# Mutating an antibody against a cyanobacterial nucleotidyltransferase domain

The target is a polymerase beta nucleotidyltransferase domain-containing protein from Cyanophyceae.

Target sequence: MQSYILGARAREKVQLAQLKQRQNQGLEIAKQAAKLLRQEFGATRVILFGSMLKPHIHKNSDIDLAVWNLPKSDYFQAVGKLQGLSEFEIDLIEPDKAPAYIIEAIAQGIEI

Starting antibody Fv, numbered sequentially along each chain: VH: QVQLVQSGAEVKKPGSSVKVSCKASGYTISDYHMHWVRQAPGQGLEWIGYINPMFDLIEYNQKFKDKATITADESTNTAYMELSSLRSEDTAVYYCARAESAFLYWGQGTLVTVSS VL: DIQMTQSPSTLSASVGDRVTITCSASSSVVFLHWYQQKPGKAPKLLIYTASKLQSGVPARFSGSGSGTEFTLTISSLQPDDFATYYCHQSYYLPLTFGQGTKVEVK

A model of the two together, with the target as the first chain:
């Protein structure tokens, strides 16, 4: 009983550390994505929101970005370049077209 | 709980500079962006800019780009705003505020008076 | 820059009155907030995202509106409510505030 419980706690600790490292990697990719959007596409504001900001992410957690002043003609090119940055799934949201629950999530996000 | 404590009031001569501090407690300043807002006597609120220390991101209202310099020191959990080349019209109360979108947590304000 | 225009600039009212303050944005904004400020004090958040009541704020305060037109309502004015009120948009940079509405004793 005791050794089995300690073994389960050790495995859980390793999983949480790996998720934290993945979260830090996701935050770094988000920083690169925001810089790319500003420098190559003229974005005036980028907000990171959603699961990357939660204390506990999942292995499949996406990077959710809201972007301002992205020309509509450039949307698919921007998405393509963002997906080329890493293996993380990046959701690029235009706030003026987002549903209310996404707007609320963006309101609780952070500028990057 | 979250608290922002600013440095005390300053009286400065024209042409000098001042550095206002904003010490955060109850959270780590690199986790959120810190905004600076001013209020001249009898006037409304004006946004100066913000810093997000985690991403080394600093944005200024263009009106204040050549007046204000915003920094943060993560080791002391303190944000700073320096005002340069002070003039009498820079006399105001200066606030720091932590925000996601709305400004929920505010410092108590720092009165900067610029007079001969 | 998004200009935020409040109306009225000054409002005289009595305890028990229903008070309505409007805020008009020069372009559509999604993130609109309301603050109360008393002399010598920092602003206090009342309403965020147009209509959401901040924790600890009395239920007599409410917000409504979208797009370019927003309203702060105090259903029954109390002595503690004599103050200046500001709207604030955080949707576009630079962030901008309305010029303020002073609610004073009639």

All structures and binding effects here come from computed models of the complex, and none is measured.

## 1. Light Phe31Ile and Tyr91Leu

The starting antibody is the first template. Its light Phe31 rests against target Ile103, Ile106 and Ala107. Light Tyr91 contacts target Trp68 and Pro95, and its backbone hydrogen-bonds to Arg45 and Trp68. Do light Phe31Ile and Tyr91Leu leave predicted binding unchanged?

No, it goes down, and the variant cannot be placed reliably on the target. Smaller aliphatic side chains may cover these hydrophobic patches less well than rings, though either mutation could be responsible.

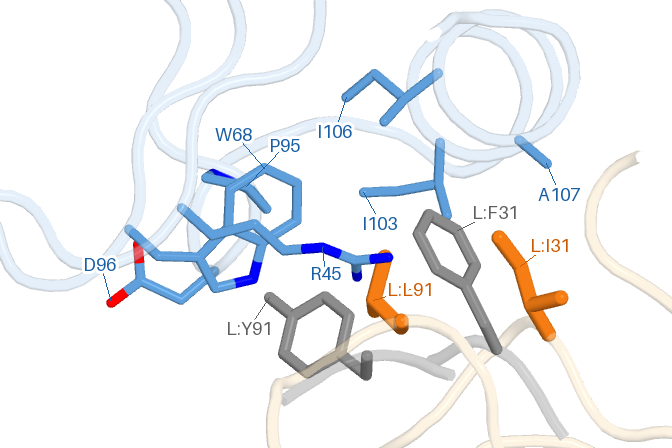
Light Phe31Ile and Tyr91Leu with target Trp68, Pro95, Ile103 and Ala107, with old side chains gray, new ones orange and target residues blue. Here and below, any dashes link polar atoms that lie close in one sampled model; only those that persist from model to model count as bonds in the text.

## 2. Heavy Ser101Arg and light Tyr91Thr

Heavy Ser101, in CDR-H3, lies against target Ala107, and their backbones share a hydrogen bond. Light Tyr91 covers target Trp68 and Pro95. With heavy Ser101Arg and light Tyr91Thr, is the variant predicted to bind more strongly than the template, or more weakly?

More weakly, with no dependable binding geometry. Arginine may be awkward in such close quarters, and threonine offers much less surface than tyrosine.

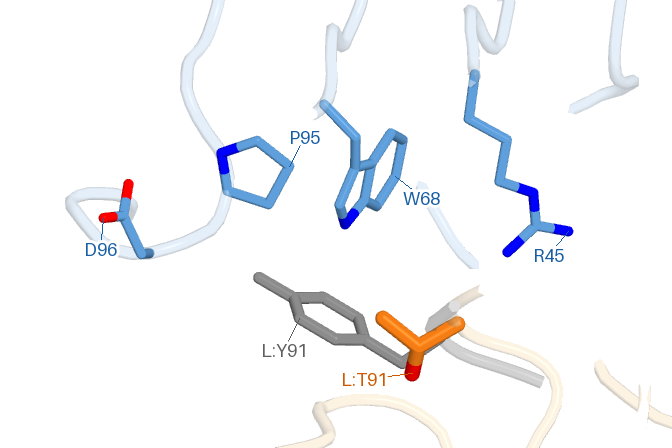
Light Tyr91Thr with target Arg45, Trp68 and Pro95.

## 3. Heavy Ser101Ala and light Leu93Val

Heavy Ser101 meets target Ala107, while light Leu93 leans on target Arg45. Does the variant with heavy Ser101Ala and light Leu93Val gain or lose predicted affinity?

It loses affinity in the prediction, and its placement is uncertain. The missing hydroxyl or valine's shorter reach could matter, but there are no trustworthy contacts to tell.

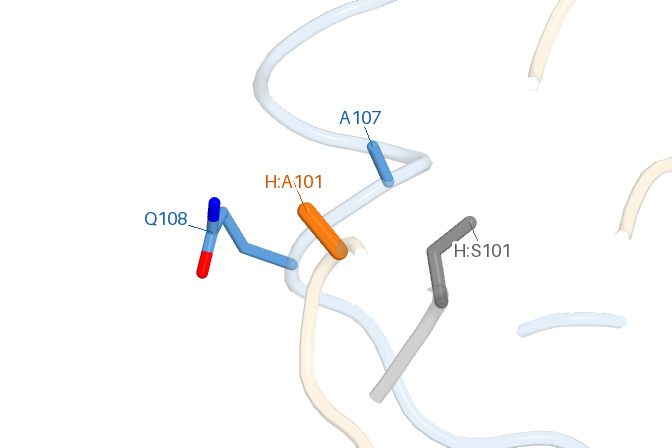
Heavy Ser101Ala with target Ala107 and Gln108.

## 4. Light Tyr92Asp

Light Tyr92, in CDR-L3, sits against target Trp68. What is the predicted effect of light Tyr92Asp on binding?

Negative. This single mutation is enough to leave the docking unresolved. A short, charged side chain is probably a poor substitute for a ring beside tryptophan's broad indole.

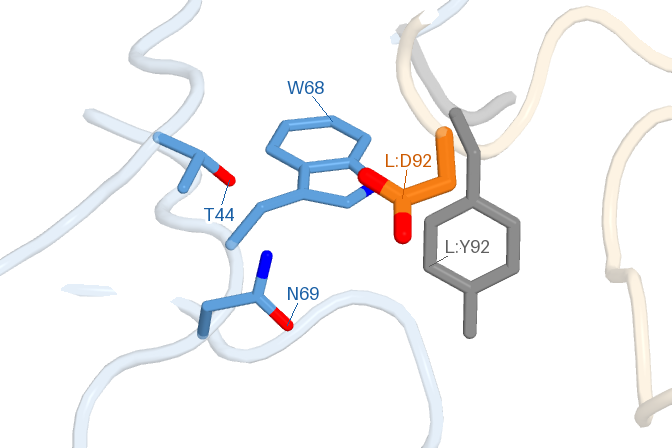
Light Tyr92Asp with target Thr44, Trp68 and Asn69.

## 5. Heavy Asp31Gln and light Val30Leu

Heavy Asp31 has no consistent partner on the target, and light Val30 touches target Ile103. Do heavy Asp31Gln and light Val30Leu leave predicted binding unchanged?

No, it goes up, and this variant becomes the template. Heavy Gln31 grazes target Ile110, and light Leu30 keeps the Ile103 contact. Leucine may fit that hydrophobic helix surface better, or removing a charge near Ile110 may help. The two effects cannot be separated.

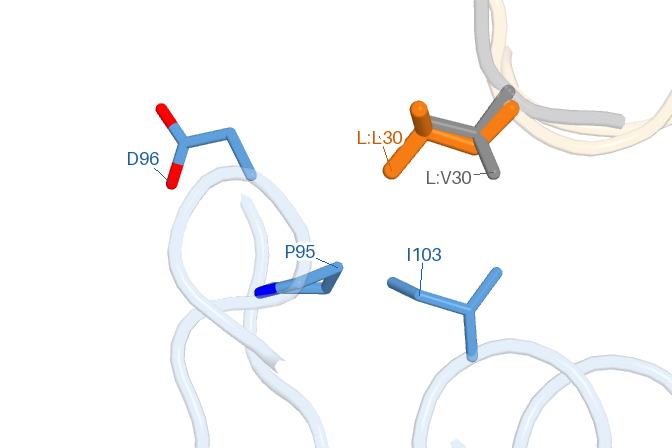
Light Val30Leu with target Pro95, Asp96 and Ile103.

## 6. Heavy Asn52Val and Glu100Ser

In the new template, heavy Asn52 only brushes target Ile110 and Glu111. Heavy Glu100 is similarly loose against target Ala107, Gln108 and Gly109. Are heavy Asn52Val and Glu100Ser expected to make a stronger binder or a weaker one?

A stronger one is expected, and both mutations join the template. Heavy Val52 settles against target Ile110, and heavy Ser100 against Gln108. Heavy Met54 also gains contact with target Leu27, and light Lys52 with Glu104. Valine plausibly suits a nonpolar neighbor, and compact serine may let CDR-H3 sit closer, though neither is tested alone.

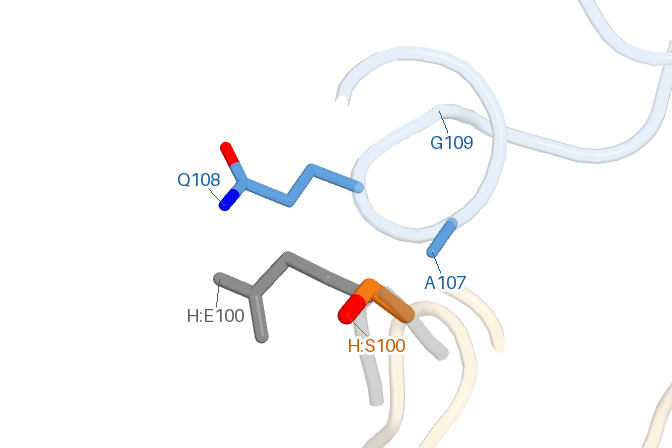
Heavy Glu100Ser with target Ala107, Gln108 and Gly109.

## 7. Heavy Ser100Pro and light Tyr92Ile

Heavy Ser100 contacts target Gln108, and light Tyr92 contacts target Trp68. Do heavy Ser100Pro and light Tyr92Ile bring a gain or a loss in predicted affinity?

A loss. Heavy Pro100 still meets Gln108, but light Ile92 only skims target Arg45 and Trp68, and light Tyr91 loses target Pro95. This suggests a loosened CDR-L3, although proline's rigid backbone could also contribute.

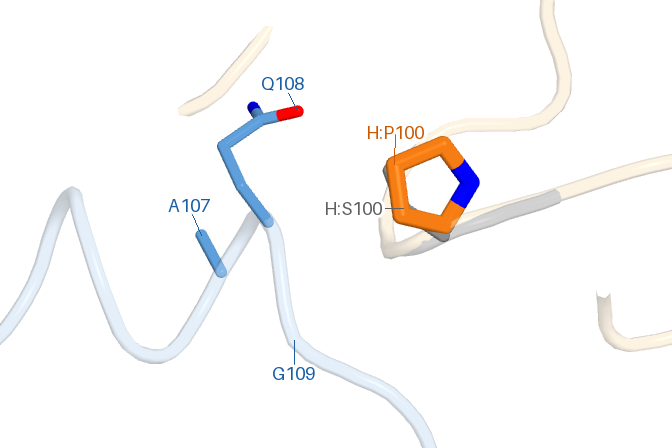
Heavy Ser100Pro with target Ala107, Gln108 and Gly109.

## 8. Heavy Tyr32Trp and Ser101Gln

Heavy Tyr32 has a glancing contact with target Ile110, and heavy Ser101 bonds to the backbone of target Ala107. How do heavy Tyr32Trp and Ser101Gln affect predicted binding?

Negatively. Heavy Trp32 touches target Gln108, Gly109 and Ile110 only lightly. Heavy Gln101 keeps the Ala107 contacts and adds a hydrogen bond to target Arg45, but heavy Met54 loses target Leu27. The added bulk may shift the heavy chain at a cost that the new bond does not repay.

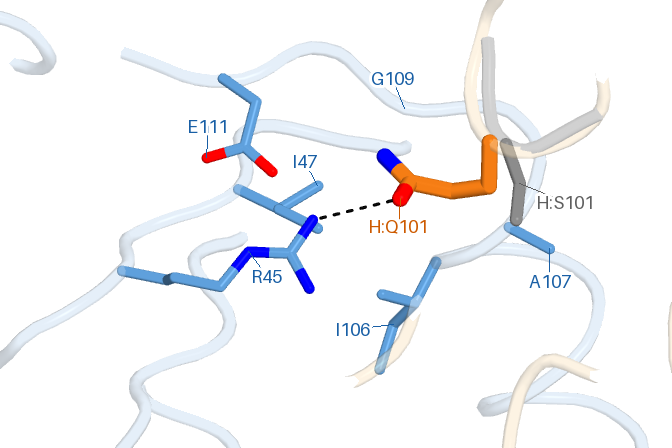
Heavy Ser101Gln with target Arg45, Ile47, Ile106 and Ala107.

## 9. Heavy Phe55Val and Ser100Gln

Heavy Phe55, in CDR-H2, spans target Lys31, Ile110 and Ile112, while heavy Ser100 adjoins target Gln108. Is predicted binding unchanged by heavy Phe55Val and Ser100Gln?

No, it falls. Heavy Val55 keeps Lys31 and Ile112 but misses Ile110, which heavy Met54 now touches. Heavy Gln100 stays against Gln108 and hydrogen-bonds to its backbone, while heavy Ser101 loses its bond to target Ala107. Reduced hydrophobic coverage and a displaced CDR-H3 are both plausible causes.

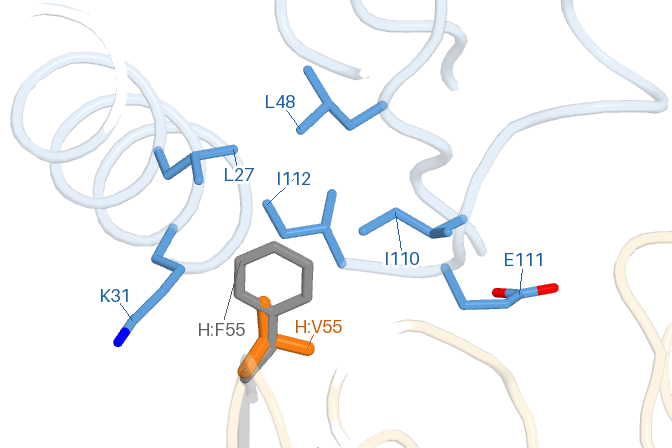
Heavy Phe55Val with target Lys31, Ile110 and Ile112.

## 10. Light Tyr92Asn

The ring of light Tyr92 lies against target Trp68. Which better describes the light Tyr92Asn variant in the prediction: a stronger binder than the template, or a weaker one?

A weaker one. Light Asn92 trades packing for a hydrogen bond to Trp68. Its neighbors suffer too, as light Tyr91 loses target Pro95 and light Leu93 loses target Arg45. Together with the aspartate and isoleucine variants, this suggests that the ring helps seat the whole loop.

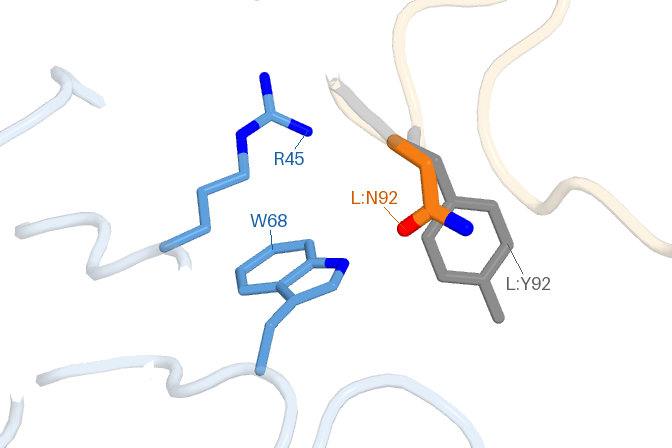
Light Tyr92Asn with target Arg45 and Trp68.

## 11. Heavy Ser101Leu and light Tyr91Ser

Heavy Ser101 contacts target Ala107. Light Tyr91 offers its backbone to target Arg45 and Trp68 and packs against Trp68 and Pro95. With heavy Ser101Leu and light Tyr91Ser, is affinity expected to rise or fall?

It is expected to fall. Heavy Leu101 retains the Ala107 contacts and reaches target Ile47 and Ile106. Light Ser91 keeps both backbone bonds but none of the packing, and light Leu30 loses target Ile103. The light chain's reduced hydrophobic contact may be costly, though heavy Leu101 could share the blame.

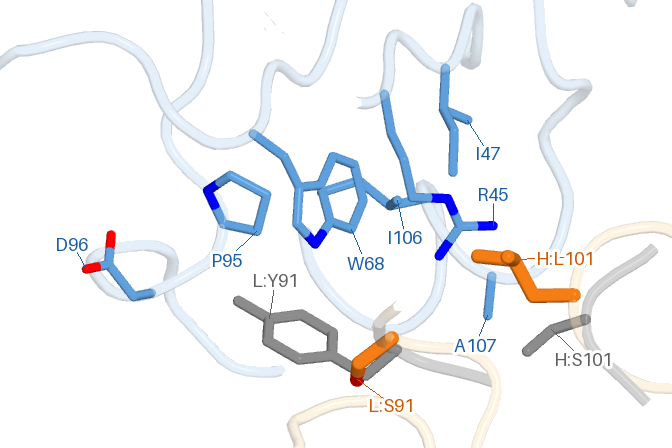
Light Tyr91Ser and heavy Ser101Leu with target Arg45, Ile47, Trp68, Pro95 and Ala107.

## 12. Heavy Ser101Leu

Heavy Ser101 nestles against target Ala107, backbone bonded to backbone. What is the predicted effect of heavy Ser101Leu alone?

Negative. Leucine preserves both interactions and adds target Ile47, so the contacts do not explain the decline. Every replacement tried here, including alanine, appears in a lower-ranked variant, which hints that serine's small size and polarity both suit the site.

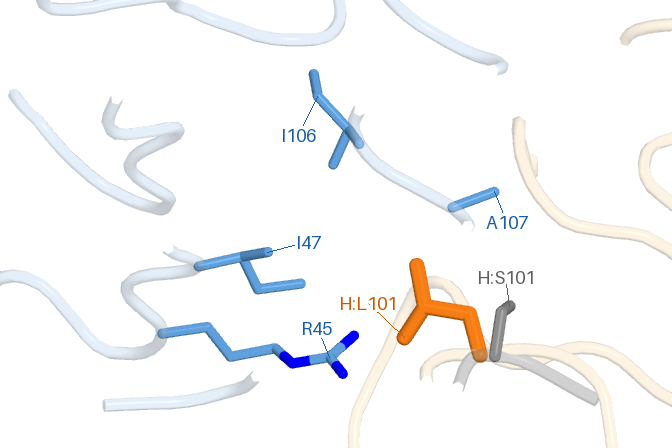
Heavy Ser101Leu with target Arg45, Ile47, Ile106 and Ala107.

## 13. Light Tyr91Val and Leu93Glu

Light Tyr91 engages target Arg45, Trp68 and Pro95, and light Leu93 rests on Arg45. Do light Tyr91Val and Leu93Glu leave predicted binding unchanged?

No, it drops sharply, and no credible arrangement of the complex emerges. Glutamate could in principle pair with arginine, but stripping two hydrophobic side chains from one loop probably outweighs any such attraction.

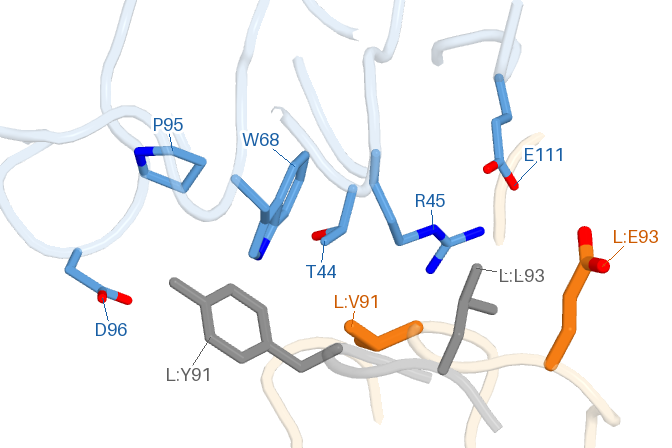
Light Tyr91Val and Leu93Glu with target Arg45, Trp68 and Pro95.

## 14. Heavy His33Ala

Heavy His33, in CDR-H1, presses against target Ile110 and Glu111 and hydrogen-bonds to the Glu111 backbone. Is the heavy His33Ala variant a stronger or a weaker predicted binder than the template?

A stronger one, and it becomes the template. Alanine makes no lasting contact, but heavy Tyr32 now packs against Ile110, and heavy Glu59 forms a salt bridge with target Arg38. Three contacts disappear: heavy Val52 with Ile110, heavy Met54 with target Leu27, and light Leu30 with target Pro95. Removing histidine's bulk may let the antibody settle into a better overall fit.

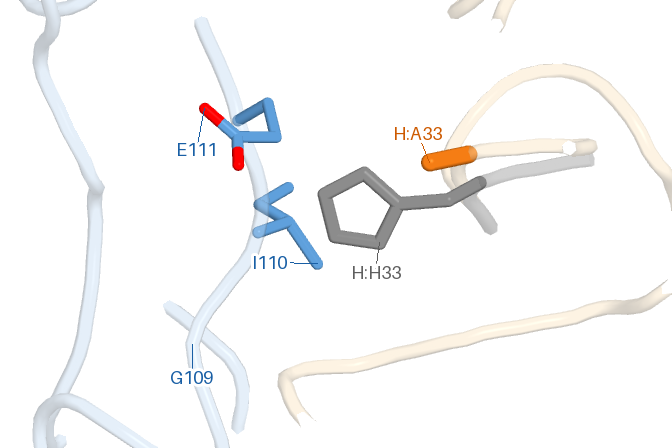
Heavy His33Ala with target Gly109, Ile110 and Glu111.

## 15. Heavy Tyr32Phe

Heavy Tyr32 now lies against target Ile110. Does heavy Tyr32Phe gain or lose predicted affinity?

Neither; it is about the same, and the template keeps tyrosine. Phenylalanine preserves the Ile110 contact, suggesting that the hydroxyl matters little. The salt bridge from heavy Glu59 to target Arg38 vanishes without evident cost.

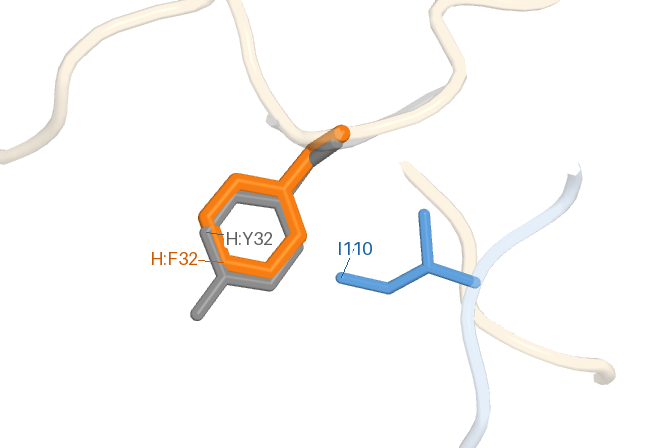
Heavy Tyr32Phe with target Ile110.

## 16. Heavy Ser100Asn

In this template, heavy Ser100 touches target Gln108 and hydrogen-bonds to the backbone of target Ala107. What is the predicted effect of heavy Ser100Asn?

Neutral, so serine stays. Asparagine keeps the Gln108 contact and bonds to that residue's backbone instead, while the backbone of heavy Met54 gains a hydrogen bond to target Lys31. Either small polar side chain seems to suit this helix end.

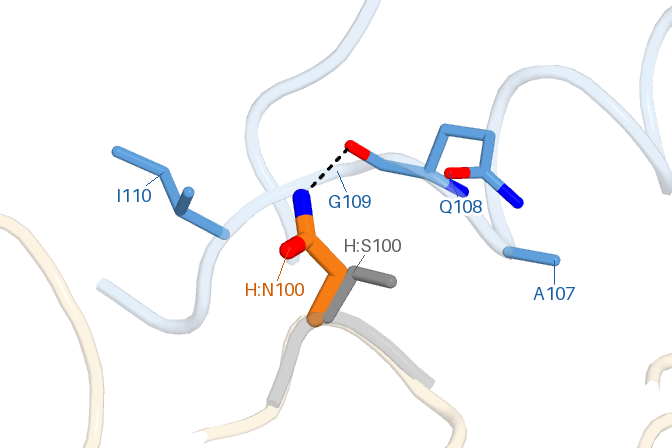
Heavy Ser100Asn with target Ala107, Gln108 and Gly109.

## What the predictions favor

The best design is variant 14, which carries heavy Asp31Gln, His33Ala, Asn52Val and Glu100Ser, plus light Val30Leu. Its predicted binding is far better than the starting antibody's, although the modelled interface is only moderately certain.

Final sequence: VH: QVQLVQSGAEVKKPGSSVKVSCKASGYTISQYAMHWVRQAPGQGLEWIGYIVPMFDLIEYNQKFKDKATITADESTNTAYMELSSLRSEDTAVYYCARASSAFLYWGQGTLVTVSS VL: DIQMTQSPSTLSASVGDRVTITCSASSSVLFLHWYQQKPGKAPKLLIYTASKLQSGVPARFSGSGSGTEFTLTISSLQPDDFATYYCHQSYYLPLTFGQGTKVEVK

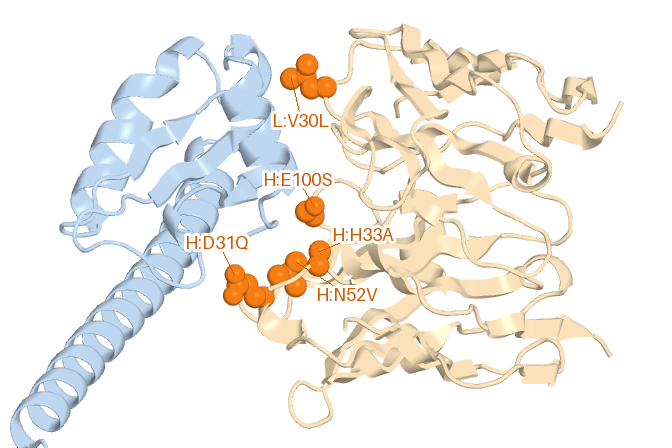
The final complex, with the target pale blue, the antibody pale orange and side chains that differ from the start as orange spheres.

At target Arg45, Trp68 and Pro95, the predictions favor an aromatic CDR-L3, with backbone hydrogen bonds from light Ser90 and Tyr91. The case is clearest for light Tyr92, since light Tyr91 is only ever mutated alongside another residue.

Along the target helix from Ile103 to Gln108, the best model uses hydrophobic light Leu30 and Phe31, with light Lys52 pairing with target Glu104. The helix end favors small polar residues: serine or asparagine at heavy 100, and serine at heavy 101.

Around target Ile110 to Ile112, the predictions favor a small residue at heavy 33 and accept tyrosine or phenylalanine at heavy 32. Heavy Phe55 and Leu57 supply hydrophobic cover, heavy Tyr50 hydrogen-bonds to target Glu111, and nearby heavy Asp56 pairs with target Lys31.

The predictions argue against shrinking the rings that face target Trp68, enlarging heavy Ser101, or exchanging broad packing for a lone hydrogen bond.